The binder covers a patch of the UPF0102 protein C4562_06755, from an Actinomycetota bacterium, that runs along a helix, around the turn that follows it and onto a neighbouring strand. This surface mixes hydrophobic side chains with polar and charged ones. The binder is an 80-residue helical minibinder. All structures and effects described here come from a computational model, so they are plausible predictions that no experiment has checked.

Target sequence, possibly one domain of the protein: MINKELGKQGEAMACLLLKRQGFSILCRNYANRIGEIDVIAKKGNTLVFCEVKTRNNTNYGQPFEAVSSHKQKTINRLALMFLQRHPELLDYEIRFDVVSILFNGKKHNIFHIENAF

Starting binder sequence: DLAALFRSFAREAGSPSARSLLERLAARAASAPDSFDSWRELYQFLMRNIDPSDDTSFRLFRLVQRPLREYRREYRRRRQ

Predicted starting complex, target first:
Amino acid sequence: MINKELGKQGEAMACLLLKRQGFSILCRNYANRIGEIDVIAKKGNTLVFCEVKTRNNTNYGQPFEAVSSHKQKTINRLALMFLQRHPELLDYEIRFDVVSILFNGKKHNIFHIENAF
Amino acid sequence: DLAALFRSFAREAGSPSARSLLERLAARAASAPDSFDSWRELYQFLMRNIDPSDDTSFRLFRLVQRPLREYRREYRRRRQ
């Protein structure tokens, strides 16, 4: 319950960050029976598949968990399926990013890791 | 040599359809000029025919991104 609320808030913040960087949001929560990609966005000739991670932790210094190899495989398969349904995007340069958001009470820190995997 | 790369993946393909696709890609790469347009056509052919449920398919999808990136950068520089 609390993790789902944090995830929804984090996704919205990731989209705002990407929009501020000049990206257009193409899709949120692109999902089917094999999994989900949190955000798909584009800017110029770059297409980004973004995983959003949230943590509510007052103890700084702990690294965010890396995206598991299973999750990476799932995101790659979904990205391939997305591109097959959107042939106009085939000329785009592909990137896989992570946006990590650490909530600390009323404050937050956002870490955008480009080419995370 | 891209044709050799596709043939190598074809030998390790997990399904007959993946092997057939990779063998067809190798043949196209062997006869194609070394240019952005040739790479773009190979990539479009791959994307139209690839089976996303095949483990070889997503690995190949990721593998080709680096050479495509290099050709895209050269293409854009030439147009300036």
């Amino acid at each position: 319950m609390i993790n789902k609320e944090l995830g929804k808030q984090g996704e919205a913040m990731a989209c705002l960050l990407l929009k501020r960087q000049g990206f257009s949001i193409l899709c949120r929560n692109y999902a089917n029976r094999i999994g989900e990609i949190d955000v798909i966005a584009k800017k110029g000739n770059t297409l980004v598949f973004c995983e959003v991670k949230t943590r509510n932790n007052t103890n700084y210094g702990q690294p965010f968990e890396a995206v598991s190899s299973h999750k990476q495989k799932t995101i790659n398969r979904l990205a391939l399926m997305f591109l097959q349904r959107h042939p106009e995007l085939l000329d785009y340069e592909i990137r896989f990013d992570v946006v990590s958001i650490l909530f600390n009470g009323k404050k937050h820190n956002i870490f955008h890791i480009e080419n995370a995997f | 040599d891209l044709a050799a790369l596709f043939r190598s993946f074809a030998r390790e393909a997990g399904s007959p359809s993946a092997r057939s696709l990779l063998e067809r890609l190798a043949a196209r790469a062997a006869s194609a000029p070394d240019s952005f347009d040739s790479w773009r056509e190979l990539y479009q052919f791959l994307m139209r025919n690839i089976d996303p449920s095949d483990d070889t398919s997503f690995r190949l999808f990721r593998l080709v991104q680096r050479p495509l990136r290099e050709y895209r950068r050269e293409y854009r520089r030439r147009r300036q």

At the outset, the binder's third helix lies against target L90 and D91, the following loop rests on target L80, M81 and Q84, and the fourth helix reaches across to target E93, I94 and F96. Each round is compared with the parent, the best design up to that point, and changes always refer to the binder.

## Round 1: F36Y+R73A

The predicted effect of F36Y+R73A is positive. In the third helix, F36 has no steady contact, whereas tyrosine grazes target D91, perhaps helped by its hydroxyl. In the fourth helix, alanine gives up the arginine's faint contact with target E93. Binder F58 also moves from target K73 to F96, a more natural partner for an aromatic ring, while binder R62 loses target N76. Neither change can be credited alone, and both pass into the new parent.

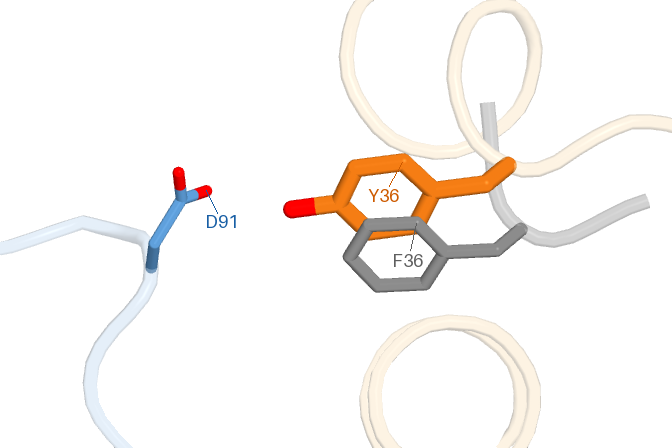
F36Y beside target D91, with the old side chain in gray, the new one in orange and target residues in blue. These views use one predicted model apiece and draw its polar contacts as dashes; only those that persist from model to model count as bonds in the text.

## Round 2: P52F+R69I

With P52F+R69I, predicted affinity is much lower. The parent's loop proline sits against target L80, M81 and Q84, and its R69, in the fourth helix, lies on target E93. The model cannot place the variant reliably, so its contacts are unknown. Losing proline's rigidity or putting a hydrocarbon beside an acid could each be responsible. The parent stays.

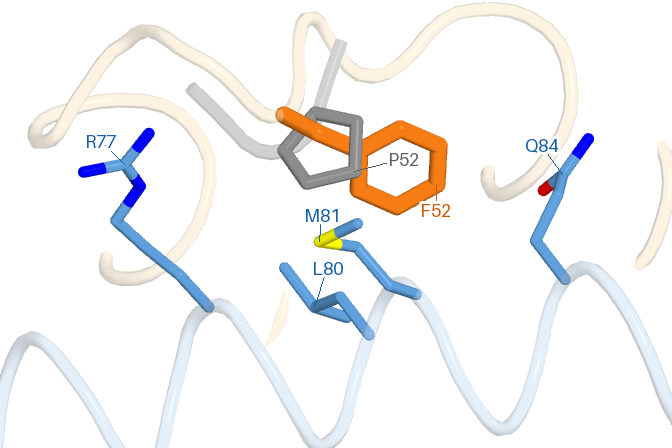
P52F with target R77, L80, M81 and Q84.

## Round 3: F9L+Y36F

F9L+Y36F is predicted to bind more weakly, and is dropped. Position 9, in the first helix, has no steady target contact either way. Restoring F36 removes the light touch on target D91, and binder F58 leaves target F96. This fits a modest role for the tyrosine, though F9L might instead disturb the binder's own packing.

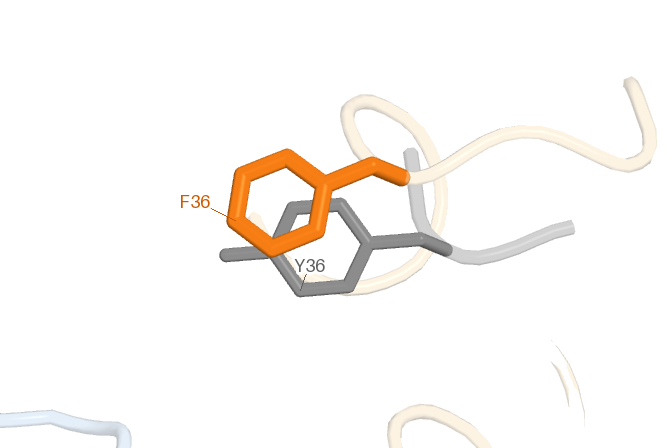
Y36F, with the old binder laid onto the new pose and no target residue close enough to draw.

## Round 4: S53K

S53K is predicted to be neutral. The loop serine only brushes target R77, and lysine brushes R77 and M81. Neither forms a firm interaction, which suggests that this position lies on the fringe of the site. Serine is retained.

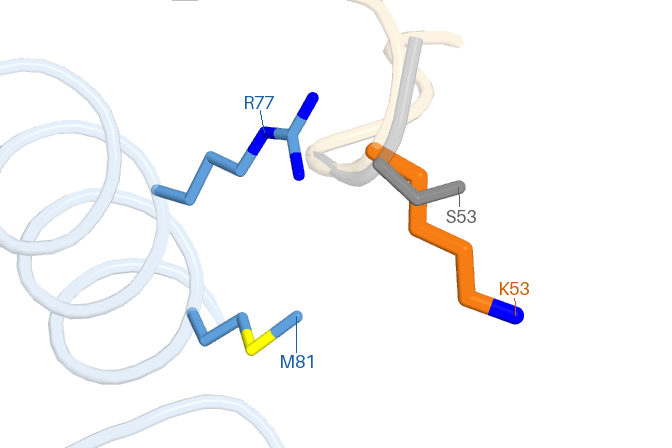
S53K near target R77 and M81.

## Round 5: I50N+R76K

For I50N+R76K, the predicted effect is strongly negative. Loop position 50 keeps its backbone hydrogen bond to target Q84, but now carries a polar side chain near the hydrophobic target L80. In the fourth helix, lysine preserves the charge of binder R76 but loses its glancing contacts with target N45 and D91. Binder F58 also leaves target F96. The blame cannot be divided, and neither change is kept.

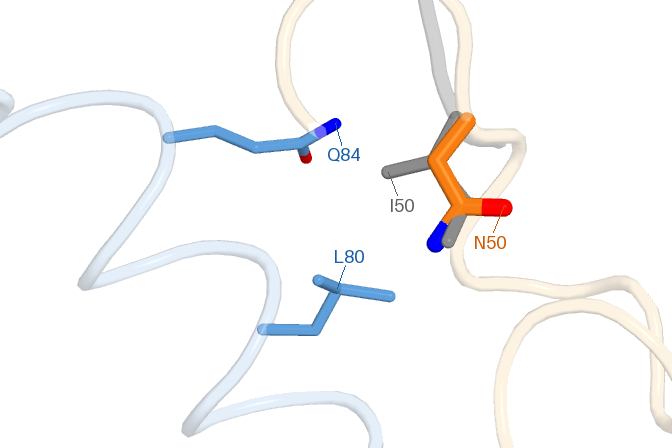
I50N with target L80 and Q84.

## Round 6: D55W+R76N

D55W+R76N is predicted to be deleterious. D55, early in the fourth helix, forms a salt bridge with target R77; tryptophan cannot do so, and leans on target K73 instead. Asparagine at binder position 76 has no steady contact, and binder F58 slides from target F96 to K73. New hydrogen bonds elsewhere apparently fail to compensate, so the parent stands.

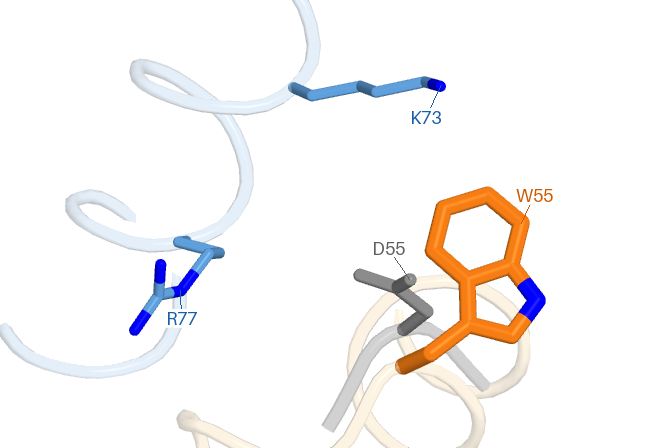
D55W with target K73 and R77.

## Round 7: M47F

On its own, M47F is predicted to bind far more weakly. The methionine, in the third helix, fits against target L83, Q84 and L90, and its backbone hydrogen-bonds to Q84. With phenylalanine, no dependable binding arrangement emerges. A rigid ring is probably too bulky here, however well it matches the leucines in hydrophobicity. The change is discarded.

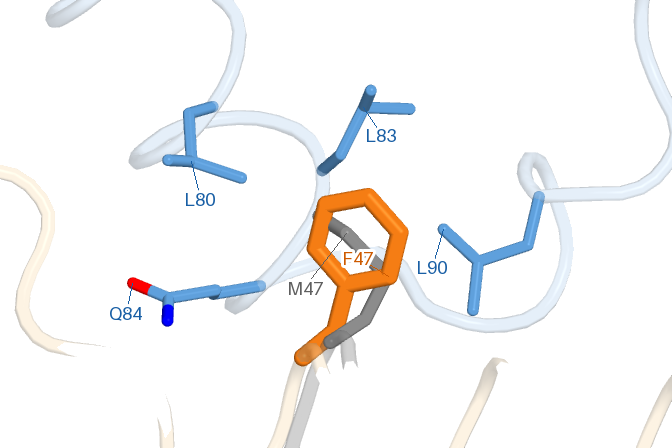
M47F among target L80, L83, Q84 and L90.

## Round 8: F58H+R69L

Predicted affinity falls sharply with F58H+R69L. In the fourth helix, F58 covers target N76, L80 and F96, whereas the more polar histidine meets K73 and N76 and leaves the hydrophobic pair. L69 still touches target E93 but offers it no positive charge. Either loss could matter, and the parent is unchanged.

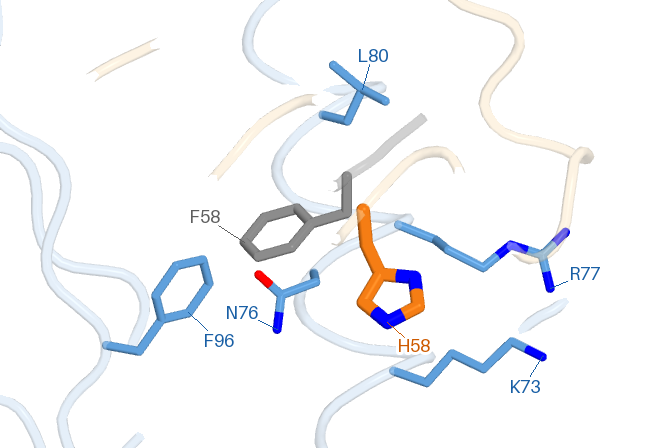
F58H with target K73, N76, R77, L80 and F96.

## Round 9: F58D+F61L

The predicted effect of F58D+F61L is about neutral. Aspartate trades target L80 and F96 for K73, whose charge complements its own, and keeps N76. One helical turn along, position 61 exchanges target L80, L83 and I94 for N76. The binder shifts, gaining backbone hydrogen bonds from its P52 to target R77 and its D55 to target K73. These may offset the lost packing, so a ring at 58 seems dispensable. The pair is not adopted.

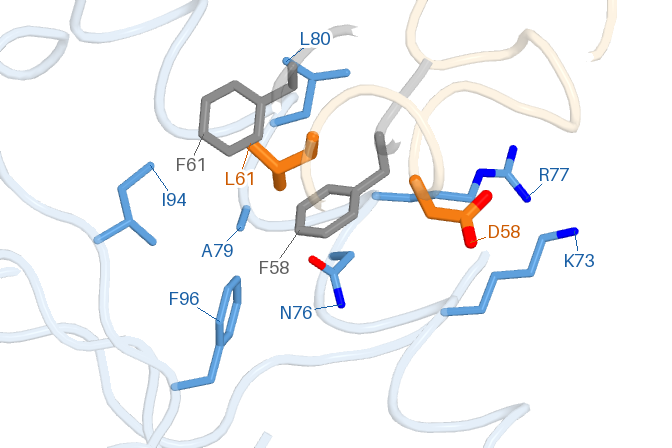
F58D and F61L with target K73, N76, R77, A79, L80, I94 and F96.

## Round 10: Y43M+F58S

Y43M+F58S is predicted to be strongly deleterious. Y43, in the third helix, both rests on target L90 and hydrogen-bonds to its backbone; methionine hardly reaches it. Serine at 58 keeps only target N76. Two parts of the interface thin out with nothing gained in return, which plausibly explains the result. Both changes are dropped.

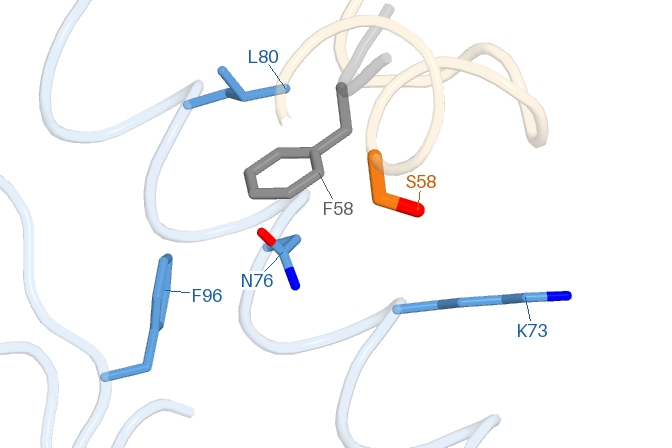
F58S with target K73, N76, L80 and F96.

## Round 11: M47N

M47N is predicted to bind more tightly. Asparagine lets go of target L83 but keeps the contacts with Q84 and L90 and the backbone hydrogen bond to Q84. Binder F58 and R62 both gain contact with target I94. Taken with M47F, this suggests that a compact side chain at 47 lets the binder settle closer. The variant becomes the parent.

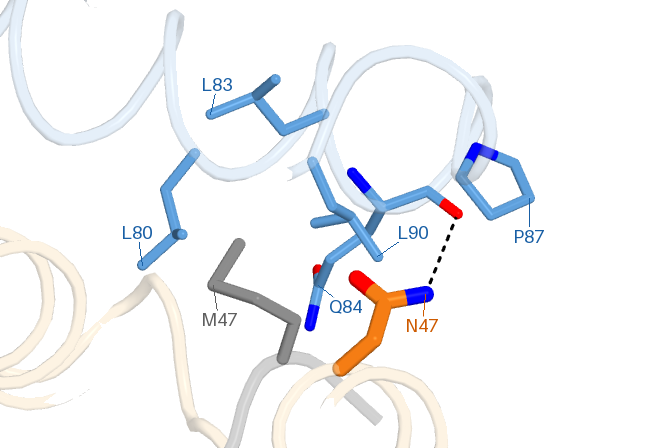
M47N among target L80, L83, Q84, P87 and L90.

## Round 12: Q44H+R62W

Q44H+R62W leaves predicted affinity about the same. In the third helix, histidine reaches target L90, where glutamine has no steady contact. In the fourth, R62 touches only target I94, while tryptophan spreads over N76, A79, L80, I94 and F96 and hydrogen-bonds to the N76 backbone. The binder shifts and gains polar contacts with target D91, but its F58 loses target I94 and F96, perhaps because the two rings compete for one surface. The parent remains.

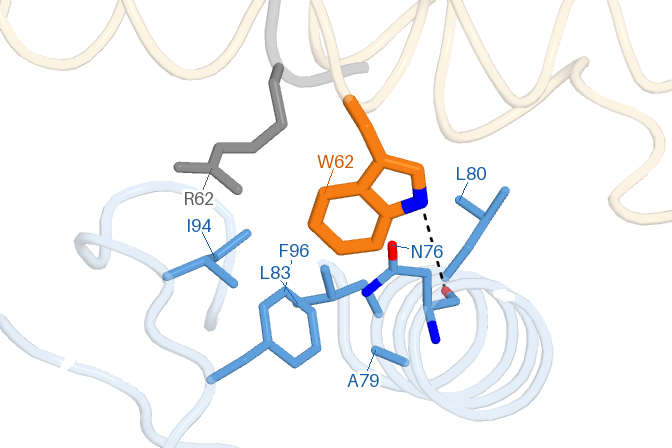
R62W with target N76, A79, L80, L83, I94 and F96.

## Round 13: F58V+R62W

With F58V+R62W, predicted affinity is much higher. Tryptophan makes the contacts seen in round 12 and adds target L83, while valine withdraws from target I94 and F96 to lie on N76 and R77. As the binder repositions, its Q44 and N47 form hydrogen bonds to the backbone of target P87 and L83, respectively.

A likely reading is that valine makes room for the indole, which suits both the broad hydrophobic patch and the backbone carbonyl beside it. Keeping Q44 may also distinguish this round from the previous one. Both changes are carried into the new parent.

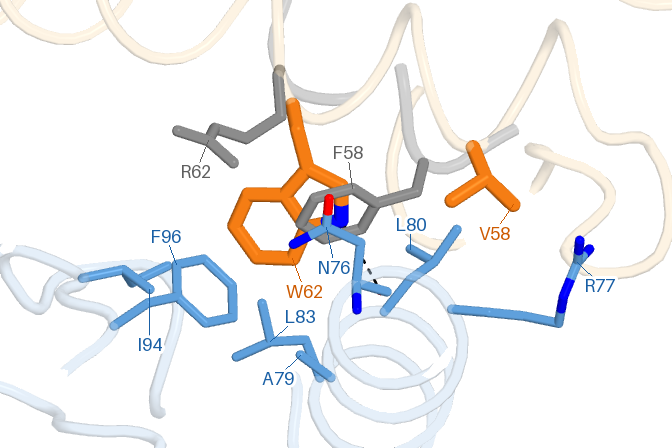
R62W and F58V with target N76, R77, A79, L80, L83, I94 and F96, the old binder laid onto the new pose.

## Round 14: Y36V+R76L

Y36V+R76L has a strongly negative predicted effect and is set aside. Binder Y36 skims target D91, and binder R76 skims target N45, D91 and E93; neither hydrophobic replacement makes a steady contact. Binder R72 also loses its hydrogen bond to the target D91 backbone and its salt bridge with E93, and binder Q44 releases target P87. The polar residues may help hold this acidic edge in place.

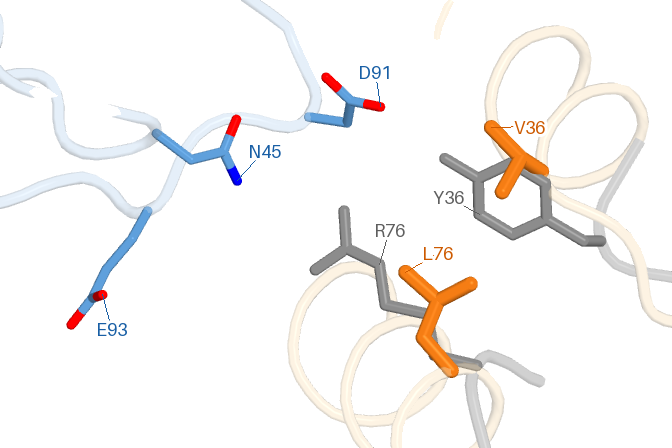
R76L and Y36V with target N45, D91 and E93.

## Round 15: I50V

I50V is predicted to bind much more weakly. Like isoleucine, valine touches target L80 and hydrogen-bonds through its backbone to Q84. However, binder P52 no longer lies against target L80 and Q84, even as binder V58 gains L80. Isoleucine's extra carbon may help seat the whole loop, and I50 is retained.

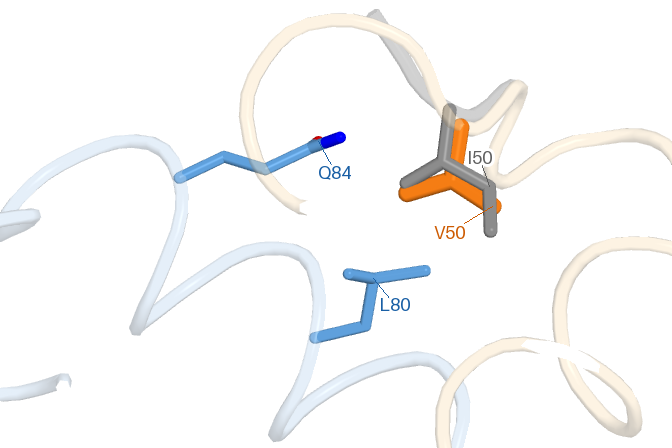
I50V with target L80 and Q84.

## Round 16: Q44H+I50Q

The pair Q44H+I50Q is predicted to be highly deleterious. Histidine stays on target L90 but swaps the hydrogen bond to the P87 backbone for one to D91. Glutamine at 50 keeps the contacts with target L80 and Q84, although a polar amide is a poorer partner for leucine. The contacts alone do not account for so large a drop. The parent stays.

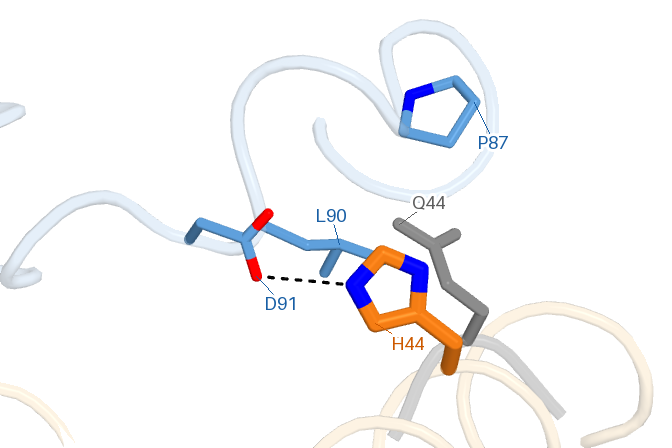
Q44H with target P87, L90 and D91.

## Round 17: R24Q+Y43L

Predicted affinity is lower for R24Q+Y43L, so neither change is kept. Position 24, in the second helix, has no steady target contact before or after. Leucine at 43 still meets target L90, though with a smaller side chain. Binder R69 exchanges its salt bridge with target E93 for a hydrogen bond to the L90 backbone, which may be a poor trade.

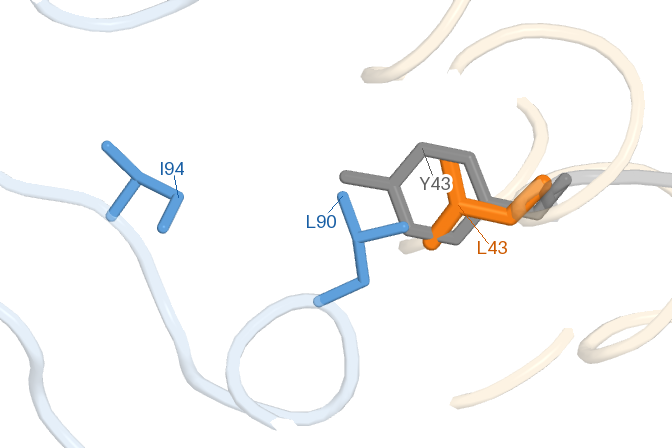
Y43L with target L90 and I94.

## Round 18: R76E

The predicted effect of R76E alone is strongly negative. Glutamate loses the arginine's light contacts with target N45, D91 and E93, and further away binder Q44 releases target P87 and binder P52 lifts off target L80 and Q84. Repulsion from the two acids is a plausible cause. Charge may not be everything, since the lysine variant also fares badly, albeit alongside another change. Arginine stays.

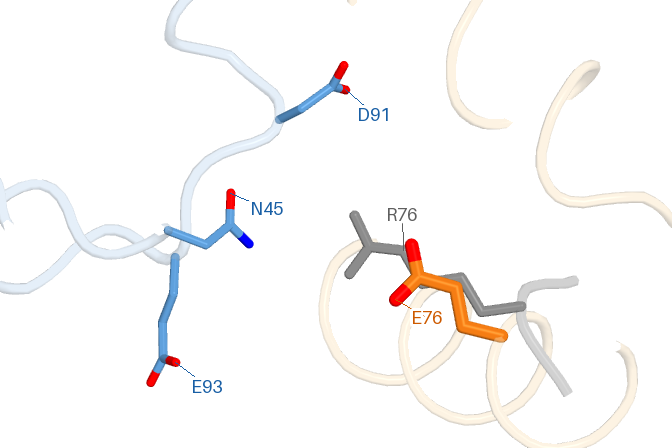
R76E with target N45, D91 and E93.

## Round 19: L5E+A73R

L5E+A73R is predicted to bind far more weakly. Position 5, in the first helix, has no steady target contact in either form. The restored R73 forms a salt bridge with target E93, but binder Q44 loses target P87 and L90, and binder N47 loses its hydrogen bond to the L83 backbone. The new bridge may pull the binder out of register, or the glutamate may unsettle its fold. The parent is kept.

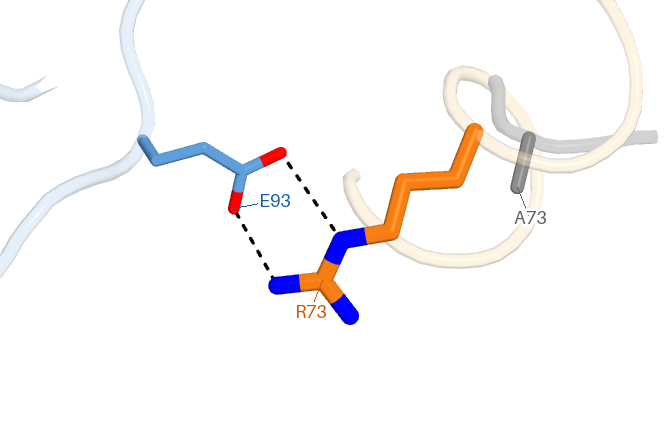
A73R with target E93.

## What the target wants from a binder

The best design comes from round 13 and carries F36Y+M47N+F58V+R62W+R73A. It is predicted to bind much more tightly than the starting binder, and the model places it on the target with confidence.

Final binder sequence: DLAALFRSFAREAGSPSARSLLERLAARAASAPDSYDSWRELYQFLNRNIDPSDDTSVRLFWLVQRPLREYRAEYRRRRQ

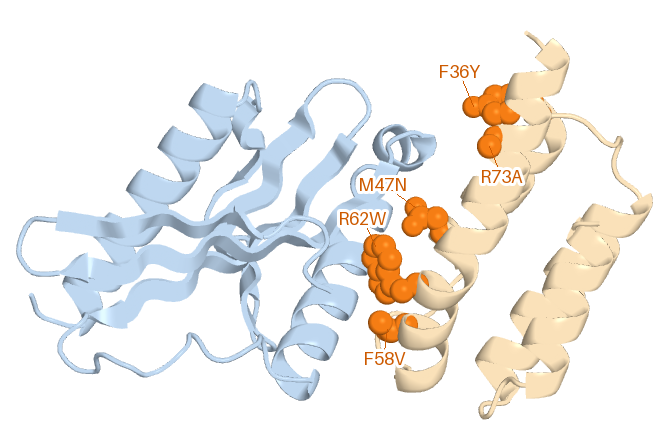
The final complex, with the target in pale blue, the binder in pale orange and side chains that differ from the start as orange spheres.

The predictions favor covering the hydrophobic centre of the target, around A79, L80, L83, I94 and F96, with a large aromatic at binder position 62, supported by F61 and paired with a small valine at 58. In the binder loop they favor I50 and P52 against target L80 and Q84. Along the third helix, they favor Y43 on target L90 and the amides Q44 and N47, which can hydrogen-bond to the target backbone.

Around this centre, the modelled interface pairs opposite charges: binder D55 with target R77, binder R40 with target D91, and binder R69 and R72 with target E93. Binder R76 appears important despite its light contacts, while Y36 and A73 are supported only in combination with other changes.

The clearest things to avoid, according to the predictions, are a bulky ring at binder position 47, a shorter side chain at 50 and an acid at 76. Polar residues at 50 and hydrophobic ones at 69 also fare poorly, though only tested in pairs. An added contact is worth having when the rest of the modelled interface stays seated around it.